The target is a bacterial methyltransferase type 11 domain-containing protein.

Target sequence: MMKRYIEKWLSEEKESFSGWDFSRLNGRTREEDTPWDYKKIVLDALQEDMHLLDMGTGGGEFLLTLGHPYEKTAVTEGWEPNVELCREKLGPLGIRVEQVLDDTKLPFEDGAFDLIINRHEAYDVSEVKRILKPDGLFITQQVGGRNNDWLSSFLIPGHRTEYDEFCLVNEAEKFRTAGFNLLDQQEAFPKMRFYDVGAIVYYAKVIEWEFPGFSVEKQLERLVELQKTVEKTGYVESLEHRFLIIAKNR

Starting minibinder: MSKEQKQKIMRLILASGFIKYNHVSKEDVFRYIKKIVKKFNLTKEELKEVIEEFLRNVYILVKSNEDTPEFAKKASEVAAVVEKLDLDEIFEED

Predicted structure:
């Protein structure tokens, strides 16, 4: 009965305060792949003699799968613990690790790189252009501002103004205005499925910026509607937002 | 300050970095935290305590980032801005 579901949803809400633990969603969600393969795109562009920068590499797990010569590889991170992680894991290999506190002031010389890759990291188009060699490439994949827009708008009416400007067309125009030749532009809305409403509750509390001010109490009627959808179809479907740009410096 | 209130404030601190998706704005974070201080009537010492716990929680997340790399990246960007905020300036009167 609905009262039992409400008790479960309140429990999920309370558990969301235990920290940012996404493992509680394991088996309760499924995400569709993008129609492109970021790794394949990077590998197709990468040549052994290129100087490569990976912006915001994290622990370097993806970077290391590329097999690029370490002495031709640089990475950036911003926050001191992330920089420490990079120095511990990547520094002994000979990979250059630089701290960046301001993306408008990158610690590299003009024309330092043949290829810059960037997955879900902030960038400044002017600085990217400055540190790229002539004919150098910038490859970025981003989470767009319409991520989960349908679900968040359903749960919180009036949320997500029509003016969310982080999307392919707007970012591509910045590169064109800066003089880049755009070799590829792709945008997609991969499906994300939630197999129970409790998973939505947990997700919405953890991902505050997509669901500002969400609570089980405030959104109760909308959550009941989602429960009926799960009972009918087995899931609630939301859409992610991803875009990809390959920009060639002139 | 209760554990639950502190955790709510930490989530709001994180959200202050998502007003614009393309980057974490120091100016937006500063203004949003100033609003948090007023909303919850925080003292400087209470805000300092919450920020310190926020940074510890992001550090734990970063160390385990294989499961949530995109979330960990954004949380780290917010942490970098928050760590350098001038608390005296936040408590200045308008």
């Amino acid at each position: 009965m609905m009262k039992r579901y409400i008790e479960k949803w309140l429990s999920e809400e309370k558990e969301s305060f235990s920290g940012w633990d996404f493992s509680r969603l394991n088996g309760r969600t499924r995400e569709e792949d993008t129609p492109w393969d970021y790794k394949k795109i990077v590998l197709d562009a990468l040549q052994e003699d290129m100087h490569l920068l990976d912006m915001g590499t994290g622990g370097g797990e993806f970077l290391l799968t590329l097999g690029h010569p370490y002495e031709k590889t640089a990475v950036t991170e911003g926050w001191e613990p992330n920089v420490e992680l990079c120095r511990e894991k990547l520094g002994p290999l000979g990979i250059r690790v630089e701290q960046v506190l301001d993306d408008t002031k990158l610690p590299f010389e003009d024309g330092a790189f043949d290829l810059i890759i960037n997955r879900h990291e902030a960038y400044d188009v002017s600085e990217v252009k400055r540190i790229l060699k002539p004919d150098g490439l910038f490859i970025t994949q981003q989470v767009g501002g319409r991520n989960n827009d349908w679900l968040s708008s359903f749960l919180i009416p009036g949320h997500r103004t029509e003016y969310d400007e982080f999307c392919l067309v707007n970012e591509a125009e910045k590169f064109r205005t800066a003089g880049f030749n755009l070799l590829d532009q792709q945008e997609a809305f991969p499906k994300m499925r939630f197999y129970d409403v409790g998973a939505i509750v947990y997700y919405a509390k953890v991902i505050e910026w997509e669901f500002p001010g969400f609570s089980v109490e405030k959104q109760l009627e909308r959550l009941v509607e989602l429960q009926k959808t799960v009972e009918k179809t087995g899931y609630v479907e939301s859409l992610e937002h991803r875009f990809l740009i390959i920009a060639k410096n002139r | 300050m209760s554990k639950e209130q502190k955790q709510k404030i930490m989530r709001l601190i994180l959200a202050s970095g998502f007003i614009k998706y393309n980057h974490v704005s120091k100016e937006d974070v500063f203004r949003y935290i100033k609003k948090i201080v007023k909303k919850f009537n925080l003292t400087k010492e209470e805000l300092k305590e919450v920020i310190e716990e926020f940074l510890r929680n992001v550090y734990i997340l970063v160390k385990s980032n294989e499961d949530t790399p995109e979330f960990a990246k954004k949380a780290s960007e917010v942490a970098a801005v928050v760590e350098k905020l001038d608390l005296d300036e936040i408590f200045e009167e308008d």

Nothing was measured in a lab: both the structures and the effects of the mutations were computed.

The first variant was A80->K in binder helix 4, where alanine had rested against target W79. Predicted affinity was about unchanged, so the starting design remained the incumbent, the best so far. The lysine kept W79, reached target G78 and hydrogen-bonded to the target's V100 backbone. Contacts lost by binder Y21 and E70 may have offset those gains.

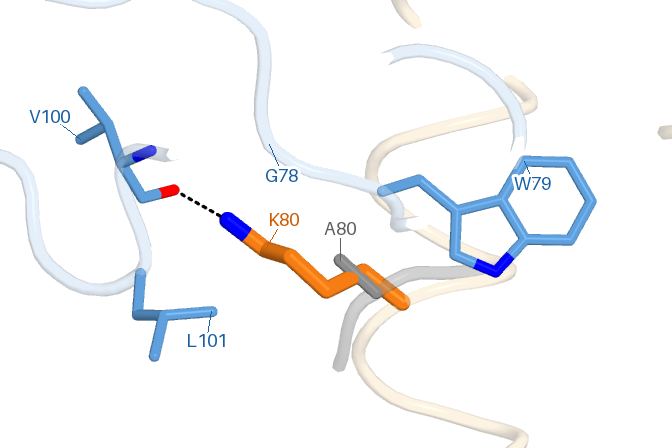
A80->K beside target G78, W79, V100 and L101, with the old side chain gray, the new one orange and target residues blue. These views use one predicted model apiece and draw its polar contacts as dashes; only those that persist from model to model count as bonds in the text.

E70->N changed a helix 4 glutamate that had packed against and hydrogen-bonded to target H120. It scored below the incumbent and could not be placed reliably on the target. The shorter asparagine probably filled this spot less well.

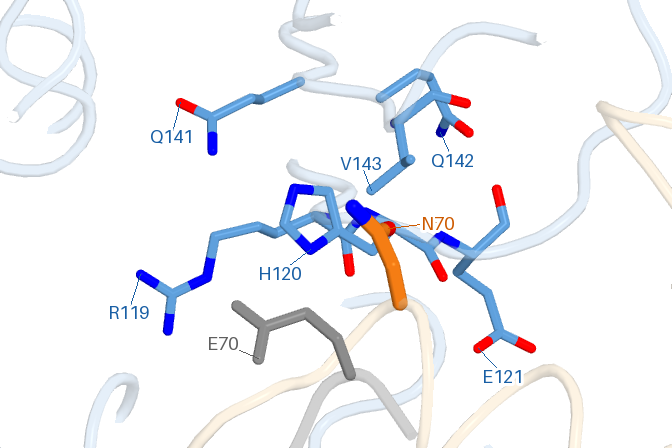
E70->N, overlaid on the incumbent's pose, near target R119, H120 and E121.

Y21->W came with E83->R. The loop tyrosine had lain against target G144, G145, F166 and W209, and the helix 4 glutamate had hydrogen-bonded to target W79. Predicted affinity was lower, and the binding mode became uncertain. Either crowding by the larger ring or loss of the hydrogen bond acceptor could have been responsible.

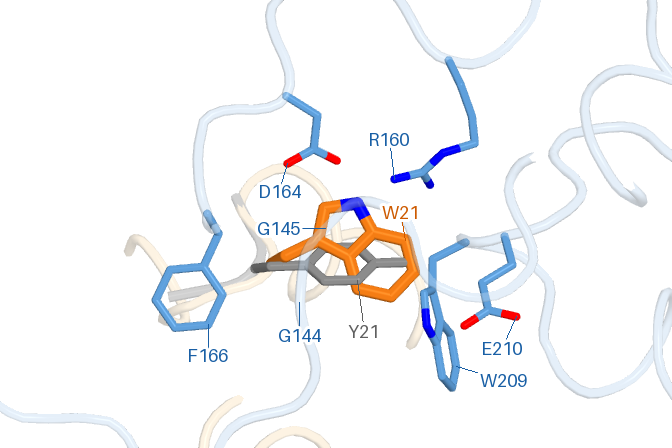
Y21->W, overlaid on the incumbent's pose, near target G144, G145, F166 and W209.

E4->R altered a helix 1 residue that only grazed target F17, while A79->V altered a helix 4 alanine lying against target W79. The pair scored below the incumbent, with no dependable docking. Branched valine may have fitted poorly in the helix beside the indole, though the charge reversal could also have mattered.

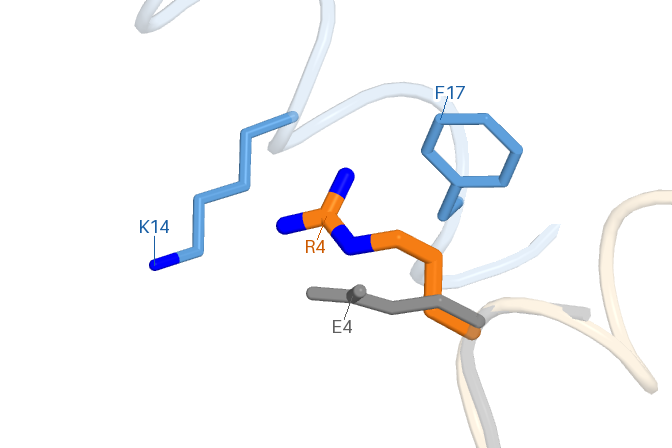
E4->R, overlaid on the incumbent's pose, near target K14 and F17.

V58->G and L61->Y both sat in helix 3, where the valine had touched target W20 and W79 and the leucine had brushed W20. Predicted affinity fell, and no clear pose emerged. Glycine removes packing surface and loosens helices, making it a plausible but unproven culprit.

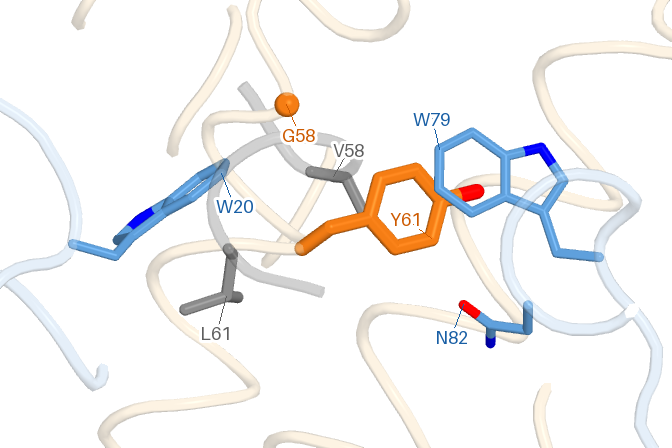
V58->G and L61->Y, overlaid on the incumbent's pose, with target W20, W79 and N82.

F18->I and A79->F replaced a loop residue touching target W209 and the alanine against target W79. This variant scored below the incumbent and had no trustworthy placement. Losing the aromatic contact may have hurt, or position 79 may have lacked room, as the valine variant also suggested.

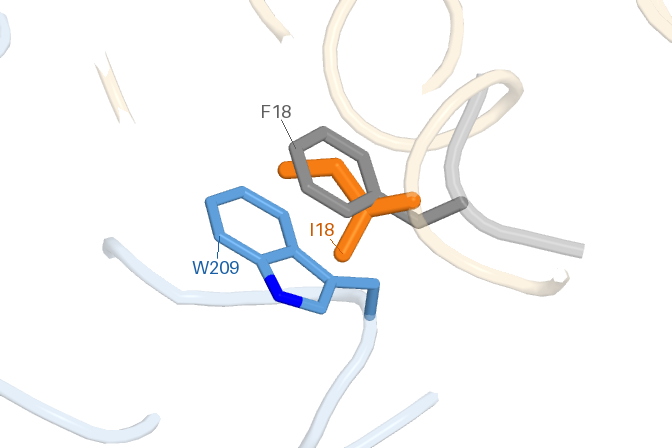
F18->I, overlaid on the incumbent's pose, beside target W209.

Q7->K was paired with A80->E. The helix 1 glutamine had packed on target F17 and hydrogen-bonded to its backbone, and the alanine had touched target W79. Predicted affinity was lower, with the pose unresolved. Both mutations put charge beside an aromatic ring, but lysine at 80 had been tolerated, so charge alone seemed an incomplete explanation.

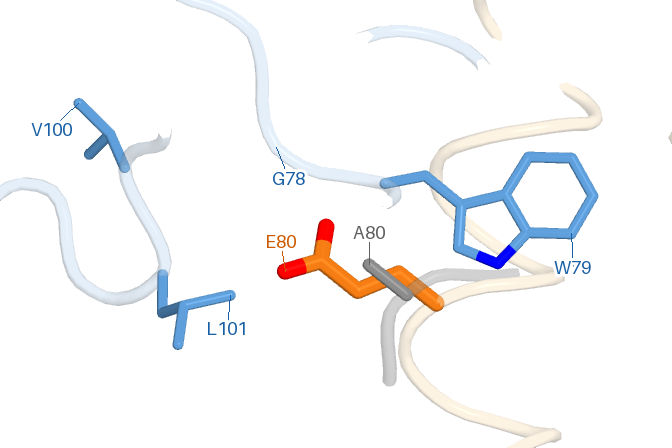
A80->E with target G78, W79, V100 and L101.

T68->F and E77->Q changed a loop threonine touching target F22 and a helix 4 glutamate close to target E121. Together they scored above the incumbent and replaced it. The phenylalanine reached target L25 as well as F22, and the glutamine hydrogen-bonded to E121, although binder Y21 lost touch with target W209. Wider hydrophobic coverage and relief of acid-acid repulsion could both have helped.

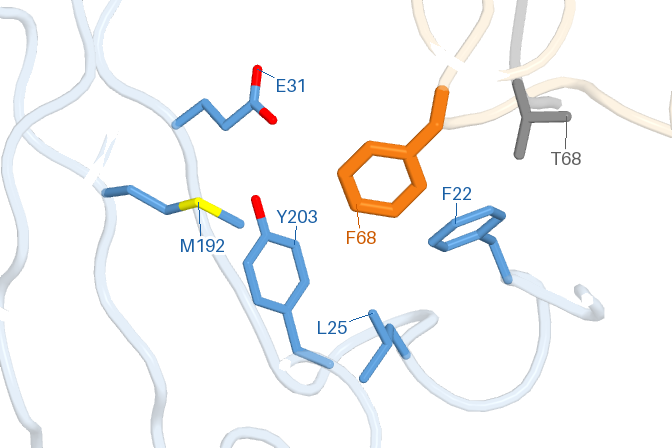
T68->F among target F22, L25, M192 and Y203.

N22->I and S76->D came next. The loop asparagine had rested on target F166, while the helix 4 serine had packed on target W79 and hydrogen-bonded to target N82. Predicted affinity was far lower, and the complex could not be modelled with confidence. Burying an aspartate beside W79 may have been costly, but the isoleucine could have contributed too.

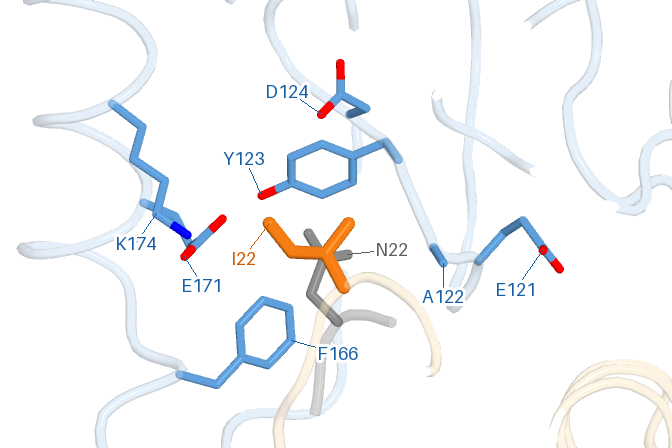
N22->I near target E121, A122 and F166.

I60->K in helix 3 and P69->E in helix 4 changed residues with no consistent target contact. Predicted affinity was higher, making this the new incumbent. Neither new side chain held a steady contact in this model, so the interface did not explain the gain. An effect on the binder's own fold was possible.

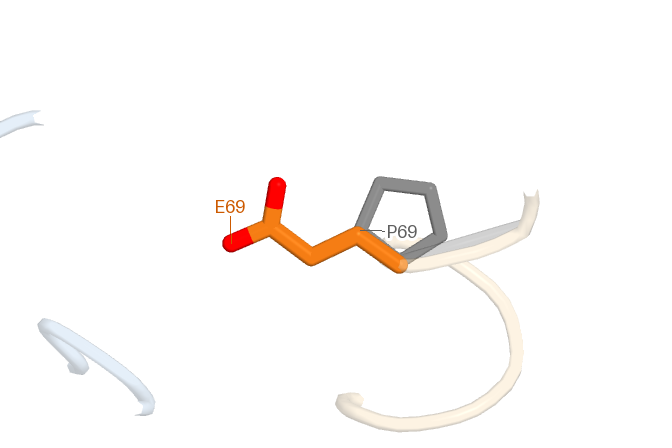
P69->E, with no target residue close enough to be drawn.

Q7->L, made alone, replaced the glutamine that packed on and hydrogen-bonded to target F17. It scored level with the incumbent and was not kept. Leucine preserved the packing without the hydrogen bond, suggesting that the bond was dispensable.

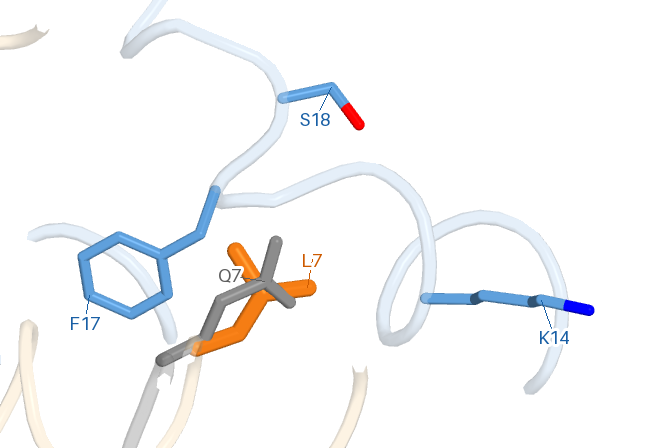
Q7->L near target K14, F17 and S18.

Q7->V changed that glutamine again, alongside L55->V at a helix 3 leucine touching target W79. Predicted affinity hardly moved, and the incumbent stayed. V7 still met F17, V55 only skimmed W79, and binder Y21 picked up contact with target F166. Both positions appeared to tolerate a smaller hydrophobic residue.

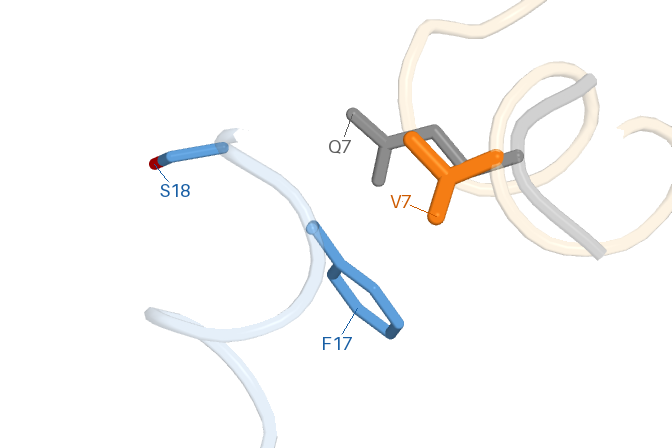
Q7->V beside target F17 and S18.

A80->E was then made by itself, at the alanine against target W79. It scored far below the incumbent. The binder adopted a different pose in which the glutamate had no lasting target contact. Since lysine had been accepted here, negative charge seemed a likelier problem than size, perhaps because target D103 lay in the same region. This mutation may also have accounted for the earlier drop with Q7->K.

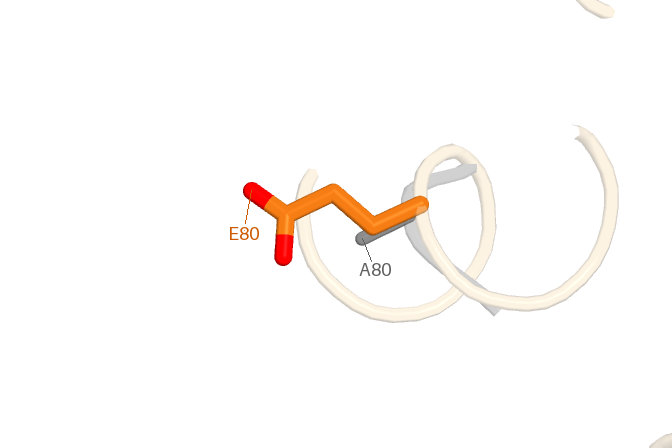
A80->E, with the old binder overlaid on the new pose and no target residue close enough to be drawn.

E70->W replaced a glutamate that by now packed on target H120 and V143 and formed a salt bridge with target R242. Predicted affinity was higher, and the variant became the incumbent. Tryptophan kept H120 and V143 and added target I207 and W209. Elsewhere, binder K3, R11 and Y21 gained contacts, while Q7 lost its hydrogen bond to target F17. Given asparagine's poor showing here, filling the pocket apparently mattered more than the salt bridge.

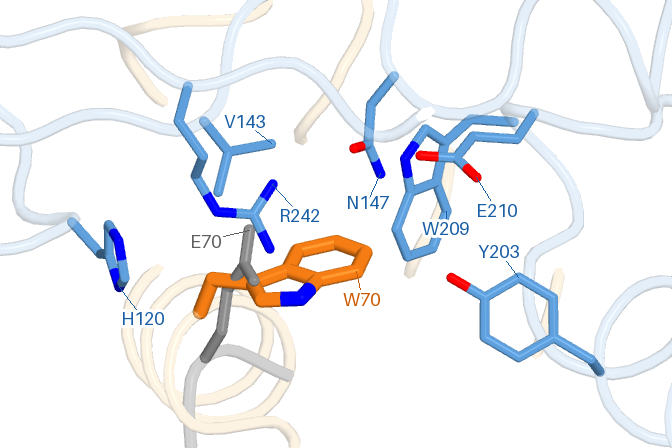
E70->W among target H120, V143, W209 and R242.

A15->S changed a helix 1 alanine against target E208, and Y59->K a helix 3 tyrosine against target W79 and P81. The pair scored about even with the incumbent and was set aside. Serine only grazed target E208 and W209, while lysine kept W79 but lost P81. Its aliphatic stem may have substituted adequately for the ring.

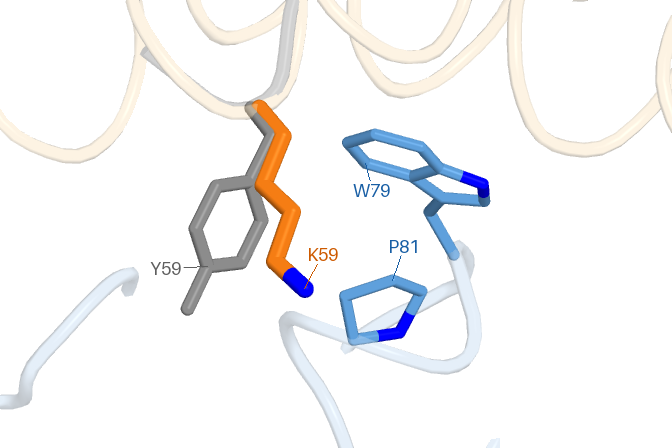
Y59->K beside target W79 and P81.

I19->V altered a loop residue just brushing target Y163, and L61->F a helix 3 leucine now packed on target W20. Predicted affinity was essentially the same, so neither was kept. The valine remained marginal and the phenylalanine added target F22. Lost contacts from binder R11 to target V206 and binder K84 to target L101 may have cancelled any benefit.

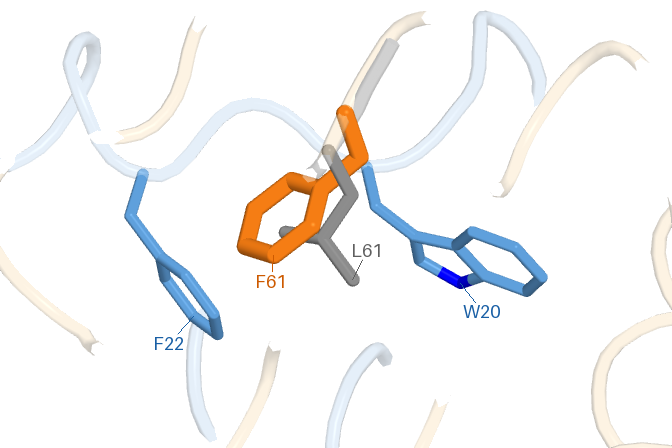
L61->F beside target W20 and F22.

The best design overall was the E70->W variant, carrying T68->F, E77->Q, I60->K and P69->E as well. It scored far above the start, with a confidently predicted interface in which binder E69 now formed a salt bridge with target R119.

Final minibinder: MSKEQKQKIMRLILASGFIKYNHVSKEDVFRYIKKIVKKFNLTKEELKEVIEEFLRNVYKLVKSNEDFEWFAKKASQVAAVVEKLDLDEIFEED

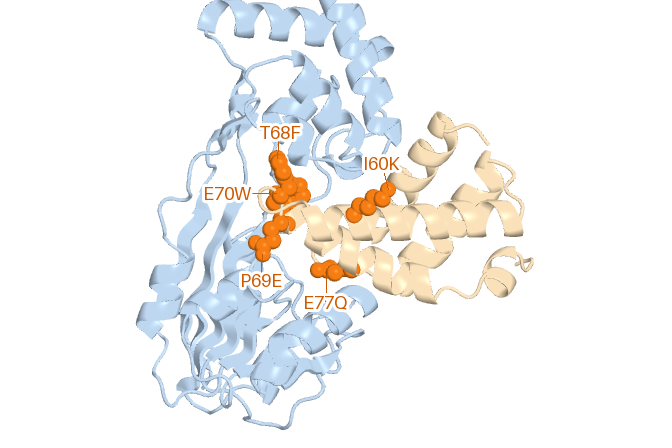
The final complex, with the target pale blue, the binder pale orange and side chains that differ from the start as orange spheres.

The predictions favored a binder that covered the target's aromatic residues. Large rings suited binder positions 68, 70 and 71, against target F22, L25, H120, I207 and W209, with tryptophan at 70 the only gain traced to a single mutation. Binder L14, F54 and L61 covered target W20, while F18 and Y21 met target W209 and F166, respectively. Around target W79, the favored set was hydrophobic V58, small S76, A79 and A80, and hydrogen-bonding E83. Neutral glutamine suited position 77, facing target E121, though it arrived in a pair. Positions 7, 15, 19, 55, 59 and 61 tolerated some variation.

The clearest things to avoid, by these predictions, were glutamate at 80 and asparagine at 70. Aspartate at 76, glycine at 58, larger residues at 79 and the replacements at 18, 21, 22 and 83 were also suspect, but were seen only in double mutants.